The starting design was a 63-residue minibinder against a DUF6843 domain-containing protein from Bacillaceae.

Target sequence: MKKYIIVAISLLFLAGCSFNKQETTNNIFLIPEGFEGSIFTFYNMPDEPPLKKEDDYTVIPVKEKTLDVLKDTEISQYGVSFTSTKDMIYGVVNDKYYYVDKNGKRKEINDQCISLGSNGGFSGKNGEDIKYSVIQVTSSSCGPSFKENGRNDFNAQVNHVGKYYFQKLAIKK

Starting binder sequence: MEEKYYLFEFKQPVLGEDGKFPIRFTFIVIDENGNVTVEVKDLVAKNSKELAELIEEQREKFK

Predicted starting complex, target first:
Amino acid sequence: MKKYIIVAISLLFLAGCSFNKQETTNNIFLIPEGFEGSIFTFYNMPDEPPLKKEDDYTVIPVKEKTLDVLKDTEISQYGVSFTSTKDMIYGVVNDKYYYVDKNGKRKEINDQCISLGSNGGFSGKNGEDIKYSVIQVTSSSCGPSFKENGRNDFNAQVNHVGKYYFQKLAIKK
Amino acid sequence: MEEKYYLFEFKQPVLGEDGKFPIRFTFIVIDENGNVTVEVKDLVAKNSKELAELIEEQREKFK
């Protein structure tokens, strides 16, 4: 008799524990070893490869590029990924970040070394909806201040890189 | 026919303590004369589903 009452009460509490499931972002960023700076991911780019999956995660391979207007500065190199994948997932951030060496070996980056940036979008020259997201990564400036605010020079780099790609890709009409 | 450049931007939304997503949109319009207009709109999404819907709604208005 007591066992059936306890089991029945437990089942009632389990039924009452239904949750509204939140979406999670689930990205894996693969960042060149030694890179520090801002990283742009551009989505819905028609002539680019789709992002690959690893289990429940979307893999974002980052390439290092030099921005010509910044070429003689310490922030000349930024990270970028272009993809035909249409959208990022918005929700609770659950991303992973790795440095990748020349042999493909991954080393996890502490989230105190990552700063979440901006998301946005504009119409491309062919009428496509270009969407982007920005993060920053450091190995030399990790901590709560970087996580919350990023780094001032990287924030300046974001503005220059963002302006460059908007001018290059945006439709005038 | 008006010629203009436009974009929208928002900082990565972060789940608040109340389970909601506060979000600040910035809309930037550059008209044919080079005049820049910036509009800021503060909204709150009740959950991640509404967050995605709200972002898409604001983007469509901007287009």

The binder's first strand lay along a target strand, with backbone hydrogen bonds from binder F8, F10 and Q12 to target G121, N119 and G117. Its helix ran from S48, beside target Q22 and E23, past target Y90, to R59 near target D129 and K131. Nothing here was measured: the structures and outcomes are all computed predictions.

Each mutant was made from the running best and compared with it. Substitutions always name binder residues.

## Mutant 1: R59Y

R59, in the helix, formed a salt bridge with target D129 but also lay near the positively charged K131. With R59Y, the predicted interaction was favored, and this mutant became the running best. The tyrosine settled against target G121, F122, D129 and K131, hydrogen-bonding to D129 and the F122 backbone. It probably helped by covering more surface and removing the repulsion while keeping a polar link to D129.

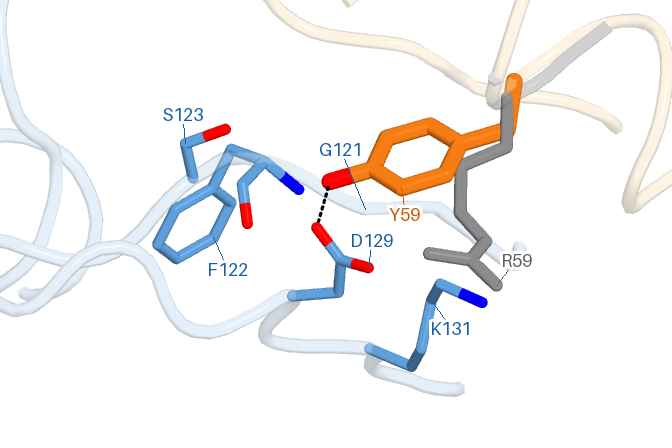
R59Y beside target F122, D129 and K131, with the old side chain in gray, the new one in orange and target residues in blue. Only one of the repeated predictions is pictured each time, with dashes for its possible hydrogen bonds; a bond that most other predictions lack is treated as absent in the text.

## Mutant 2: E2K and Y59K

E2, near the N-terminus, only grazed target K173, while Y59 lay across G121, F122, D129 and K131. Carrying both substitutions, the binder was predicted to be much weaker. K2 found no lasting partner, and K59 lost both hydrogen bonds and brought positive charge back beside target K131. That seems the likelier cause, though E2K was not tested separately.

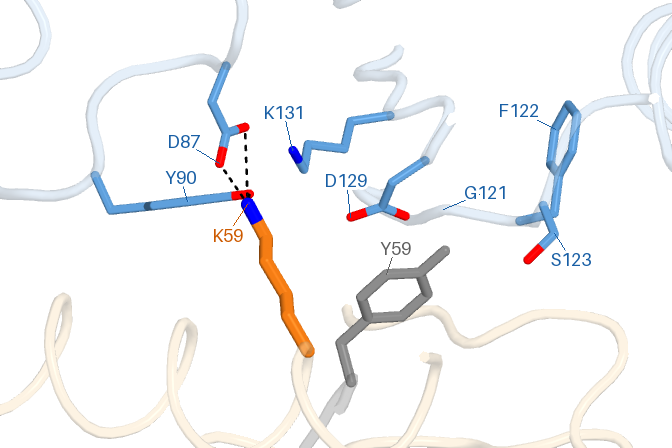
Y59K with target F122, D129 and K131.

## Mutant 3: F8H

F8, in the first strand, held target G121 through its backbone. F8H worsened modelled binding greatly. Histidine kept that bond, added another to G121 and touched target G120 and K131, while binder contacts with target K172 and K173 were lost. Burying a more polar ring may have been costly, but the contacts do not settle this.

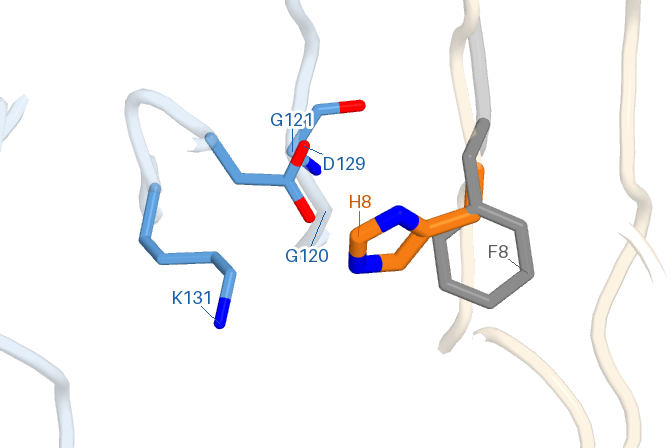
F8H with target G120, G121 and K131.

## Mutant 4: F8W

F8W put a larger ring on the residue paired with target G121. Its computed effect on binding was unfavorable. Tryptophan kept the pairing and reached target G120, F122 and D129, but N-terminal contacts with target K172 and K173 again slipped. Perhaps phenylalanine's size and nonpolar character suited the site better; extra local contacts did not ensure a gain.

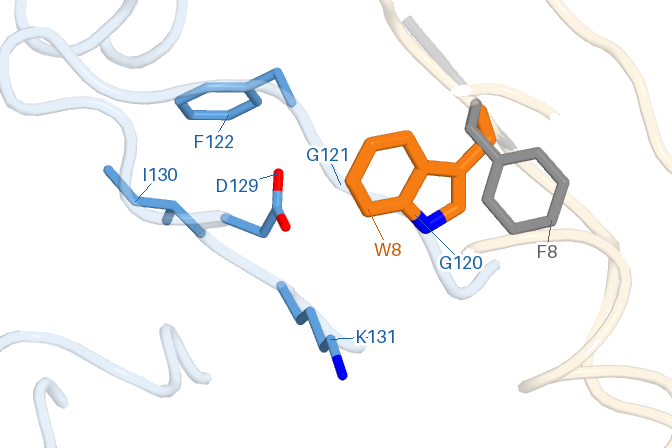
F8W with target G120, G121, F122 and D129.

## Mutant 5: Y5D and L15N

Y5, early in the first strand, rested against target F166 and A170 through K172, and loop residue L15 touched target V92. The double mutant was predicted to be about level with the running best and was not kept. D5 only brushed the target and N15 lost contact, but binder Y6 gained a backbone bond to target S123, which may have compensated.

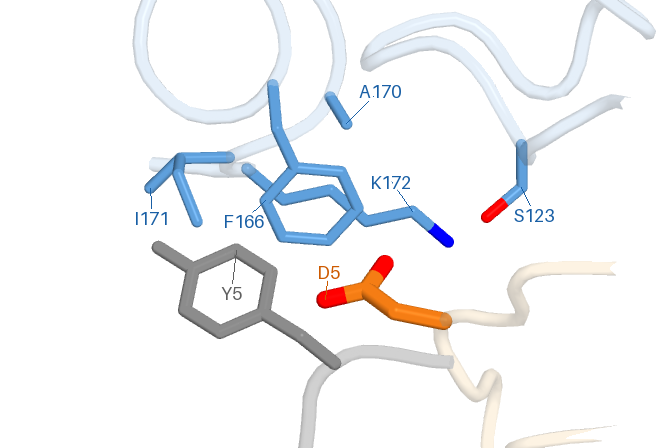
Y5D with target S123, F166, A170 and K172.

## Mutant 6: E60N and K63N

At the binder's C-terminal end, E60 sat near the like-charged target D129, and K63 formed a salt bridge with it. Taken together, these substitutions appeared to disfavor binding strongly in the model. Neither asparagine stayed in touch with the target. Losing the salt bridge may have outweighed any relief from repulsion, although the two effects were not separated.

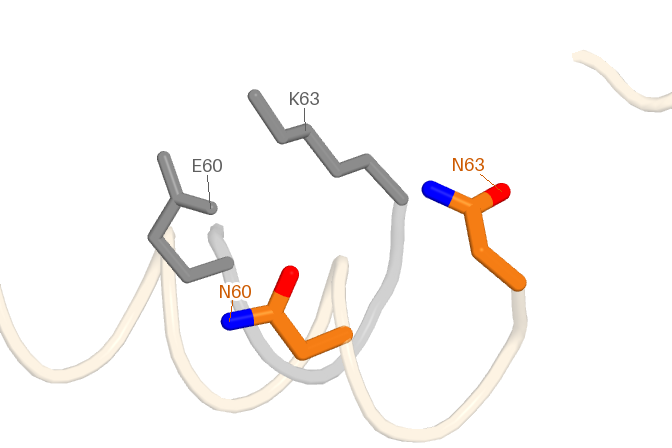
E60N and K63N, with the old binder laid onto the new pose and no target residue near enough to draw.

## Mutant 7: Q12R

Q12, in the loop after the first strand, touched target V93 and L116 and hydrogen-bonded to N119 and the G117 backbone. With Q12R, the predicted interaction was favored, and it joined R59Y in the running best. Arginine kept the backbone bond, lay against target M88 and L116, and formed a salt bridge with D95. A long nonpolar stem with a charged tip plausibly suited this mixed patch.

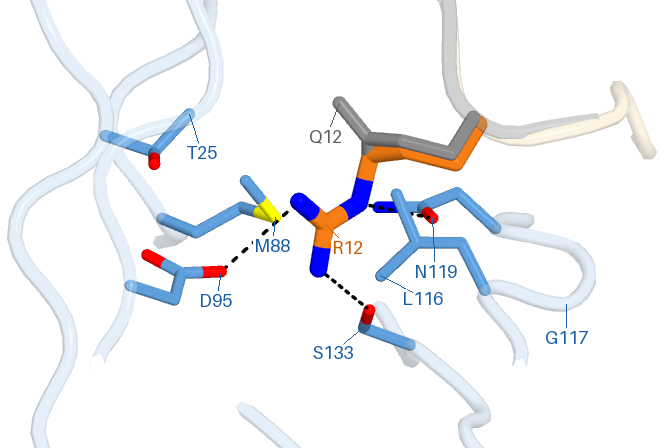
Q12R with target M88, D95, L116 and G117.

## Mutant 8: Y5K

Y5 still leaned on target F166 and A170 through K172. Carrying Y5K, the binder was expected to be far weaker. Lysine traded that packing for hydrogen bonds to the backbones of target G124 and A170, and binder E3 and K4 let go of the target's C-terminus. Similar losses had been tolerated in mutant 5, so the contacts do not fully explain the drop.

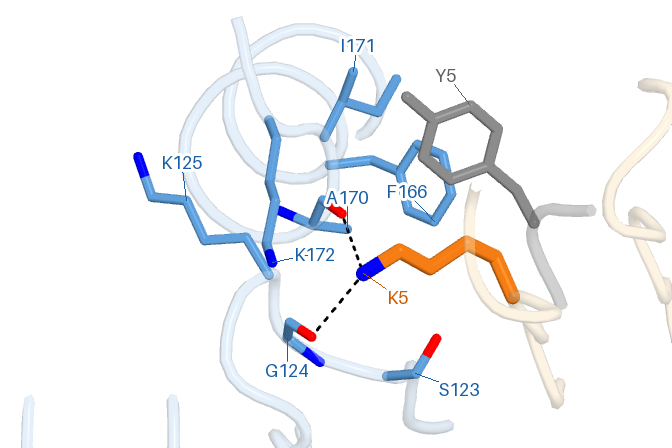
Y5K with target G124, F166, A170 and K172.

## Mutant 9: Y5Q and Y6K

This mutant replaced both Y5, against the target's F166 patch, and Y6, against target K173. The pair improved modelled binding, and both substitutions entered the running best. Q5 retained contact with target F166 and K172, while K6 only skimmed the surface. Farther away, binder E56 gained a salt bridge with target K131. That may have contributed, but neither substitution can be credited alone.

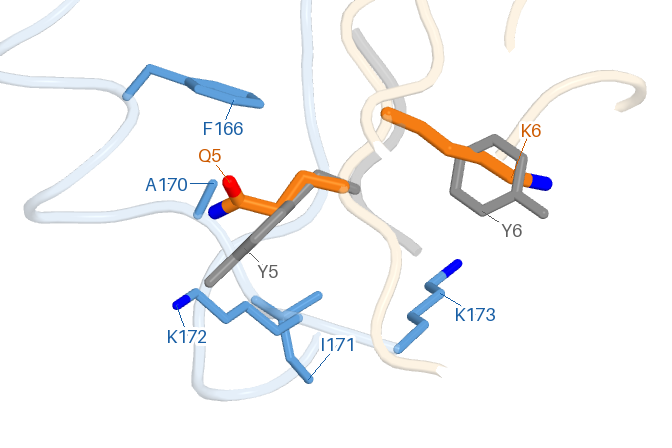
Y5Q and Y6K with target F166, K172 and K173.

## Mutant 10: F10W and K63R

F10, in the first strand, touched target Y90 and paired with N119; K63 held target D129 and, through its backbone, K173. The computed effect of F10W with K63R was very unfavorable. W10 kept its partners and R63 kept the salt bridge, but binder R12 lost its contact with target M88 and its backbone bond to G117. The larger ring may have disturbed the strand pairing, though K63R could share responsibility.

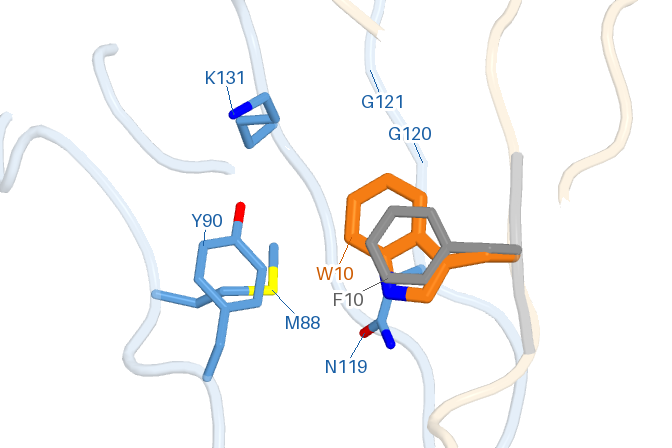
F10W with target Y90, N119 and G120.

## Mutant 11: E9K

E9, in the first strand, touched target S118 and hydrogen-bonded to Y132. E9K came out roughly indistinguishable from the running best in the prediction and was set aside. Lysine made only glancing contacts, suggesting that the glutamate's hydrogen bond contributed little.

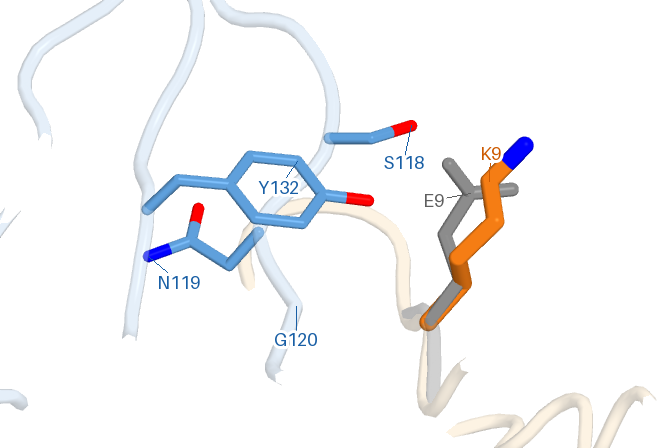
E9K with target S118 and Y132.

## Mutant 12: P13A

P13, in the loop beside R12, made light contact with target Y90, G91 and V93. On its own, P13A appeared to disfavor modelled binding sharply. Alanine had no persistent target contact, and binder R12 came away from target M88. Proline restricts the backbone, so it may have mattered mainly by holding the loop in shape.

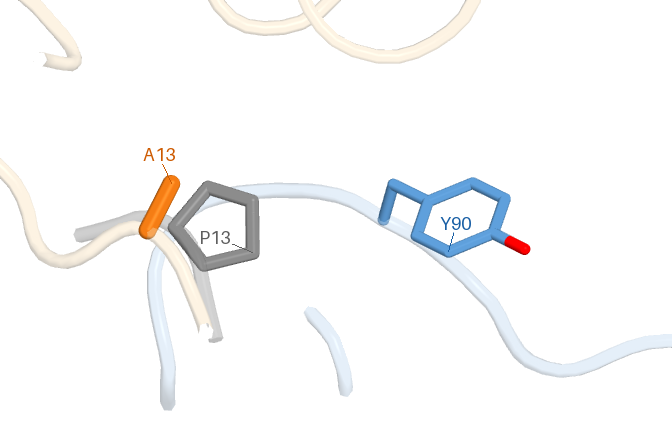
P13A with target Y90.

## Mutant 13: F10A

F10 lay against target Y90 and N119. With F10A, the predicted interaction was heavily disfavored. The backbone bond to N119 survived, but the Y90 contact vanished, and binder E9 and R12 lost packing too. The ring probably supplied nonpolar contact that a methyl group could not replace.

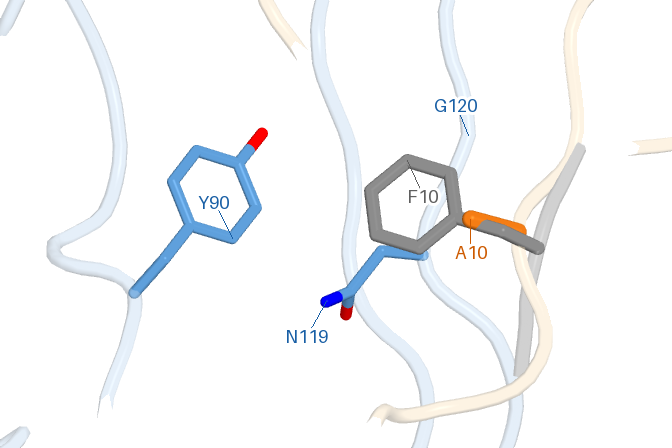
F10A with target Y90 and N119.

## Mutant 14: L7A

L7, in the first strand, touched target Y132 and F166. Carrying L7A, the binder was predicted to be weaker. Alanine reached only F166, and binder E9 switched its hydrogen bond from target Y132 to S118. Leucine's length was probably needed to span the two aromatic residues.

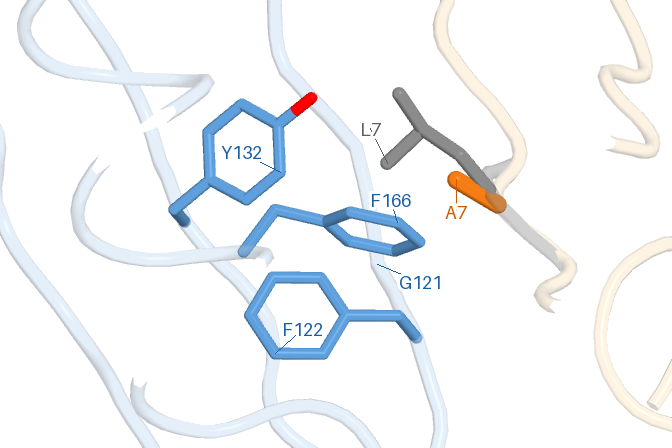
L7A with target Y132 and F166.

## Mutant 15: F8T and S48K

F8 paired with target G121, while S48, in the helix, hydrogen-bonded to target Q22 and the E23 backbone. The combination worsened modelled binding markedly, and the binder shifted on the target. T8 kept its backbone bond; K48 touched target E23 and V92 but lost the serine's hydrogen bonds. Binder L7 and F10 also left target F166 and Y90, respectively. Either substitution could have caused the move.

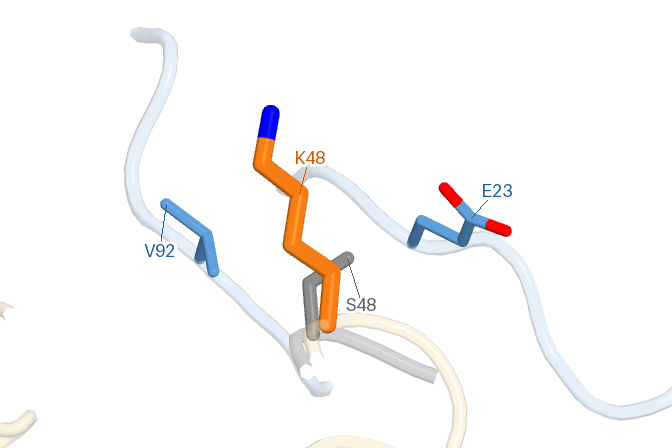
S48K with target E23 and V92, the old binder laid onto the new pose.

## Mutant 16: S48D

This time S48, hydrogen-bonded to target Q22 and E23, was replaced alone. The computed effect of S48D was strongly unfavorable. Aspartate lost those bonds and put a negative charge near E23, and the binder again changed position. Since lysine had also lost the bonds, a small, neutral hydrogen-bonding side chain probably fitted better than either charge.

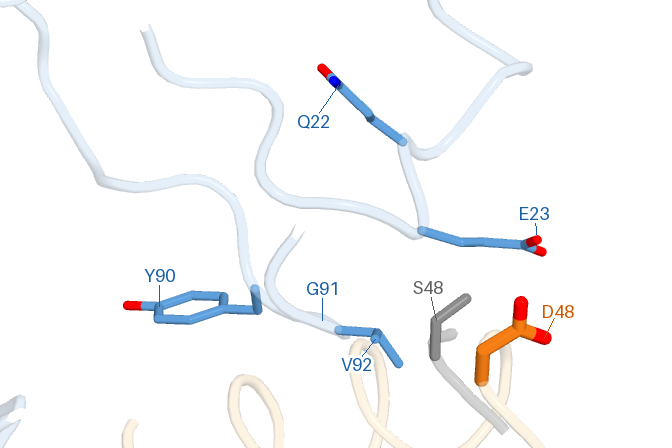
S48D with target Q22 and E23.

## Mutant 17: L51Q and Y59Q

Along the helix, L51 touched target Y90, and Y59 covered G121, F122, D129 and K131. The double mutant was predicted to bind far more loosely than the running best. Both glutamines merely brushed the target, and binder R12 lost its salt bridge to target D95. Reduced packing at two helix sites is a likely reason, though their shares are unknown.

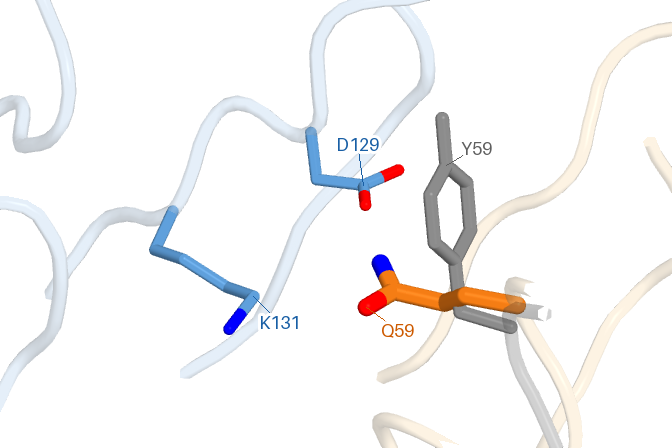
Y59Q with target D129 and K131, the old binder laid onto the new pose.

## Mutant 18: Q5R

Q5 rested against target F166 and K172. By itself, Q5R appeared about neutral for predicted binding and was not adopted. Arginine kept both contacts, presumably through its long stem. Positive charge was thus tolerated in this background, so charge alone is an unconvincing explanation for the Y5K result.

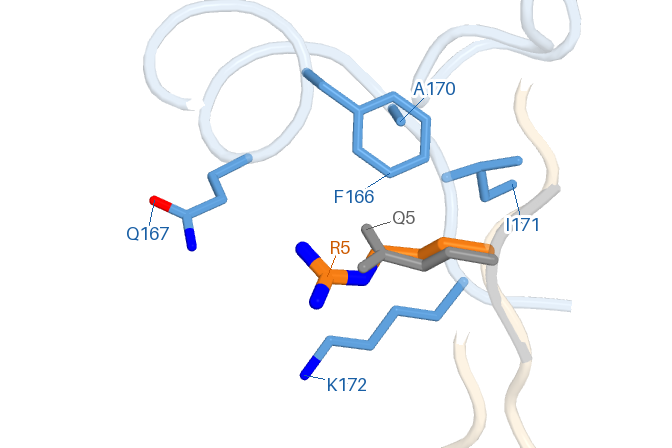
Q5R with target F166 and K172.

## Mutant 19: K4Y

K4, just before the first strand, made a backbone hydrogen bond with target K173. With K4Y, the predicted interaction was essentially unaffected, and the running best stood. Tyrosine kept the bond and added contact with K173, suggesting that the backbone mattered more here than the side chain.

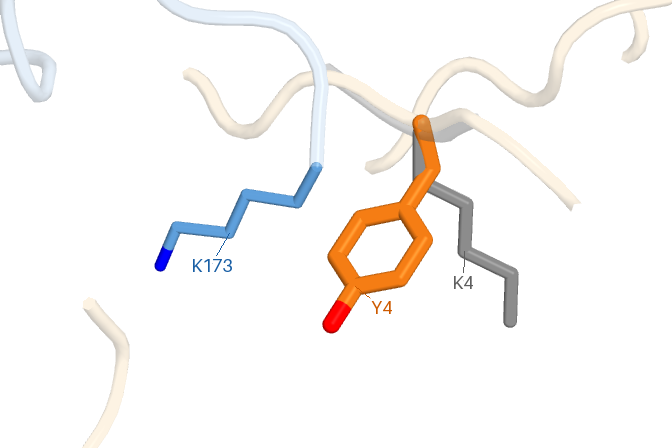
K4Y with target K173.

## The final design and what the target wants

The best design overall was mutant 9, carrying Y5Q, Y6K, Q12R and R59Y. It had a confidently modelled interface and was predicted to bind far better than the start.

Final binder sequence: MEEKQKLFEFKRPVLGEDGKFPIRFTFIVIDENGNVTVEVKDLVAKNSKELAELIEEQYEKFK

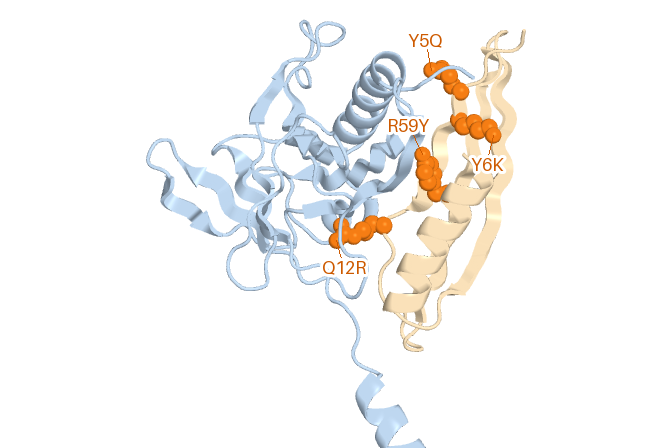
The whole final complex, with the target in pale blue, the binder in pale orange and side chains that differ from the start as orange spheres.

The predictions favored a binder strand paired with target G117, N119 and G121, with phenylalanine at binder positions 8 and 10 and leucine at 7 spanning target Y132 and F166. In the following loop, they favored arginine at 12, reaching target D95, and proline at 13. Along the helix, they favored serine at 48 beside target Q22 and E23, and tyrosine at 59 across target F122, D129 and K131. Binder L51 against target Y90 and K63 against target D129 also looked worth keeping, although both were changed only in double mutants.

Binder positions 4 and 9 each accepted a very different side chain, and position 5 took glutamine or arginine alongside K6. The predictions argued against trimming L7 or F10, replacing F8 with a more polar or bulkier ring, loosening the loop at P13, placing a negative charge beside target E23, or putting lysine at position 5 alongside Y6.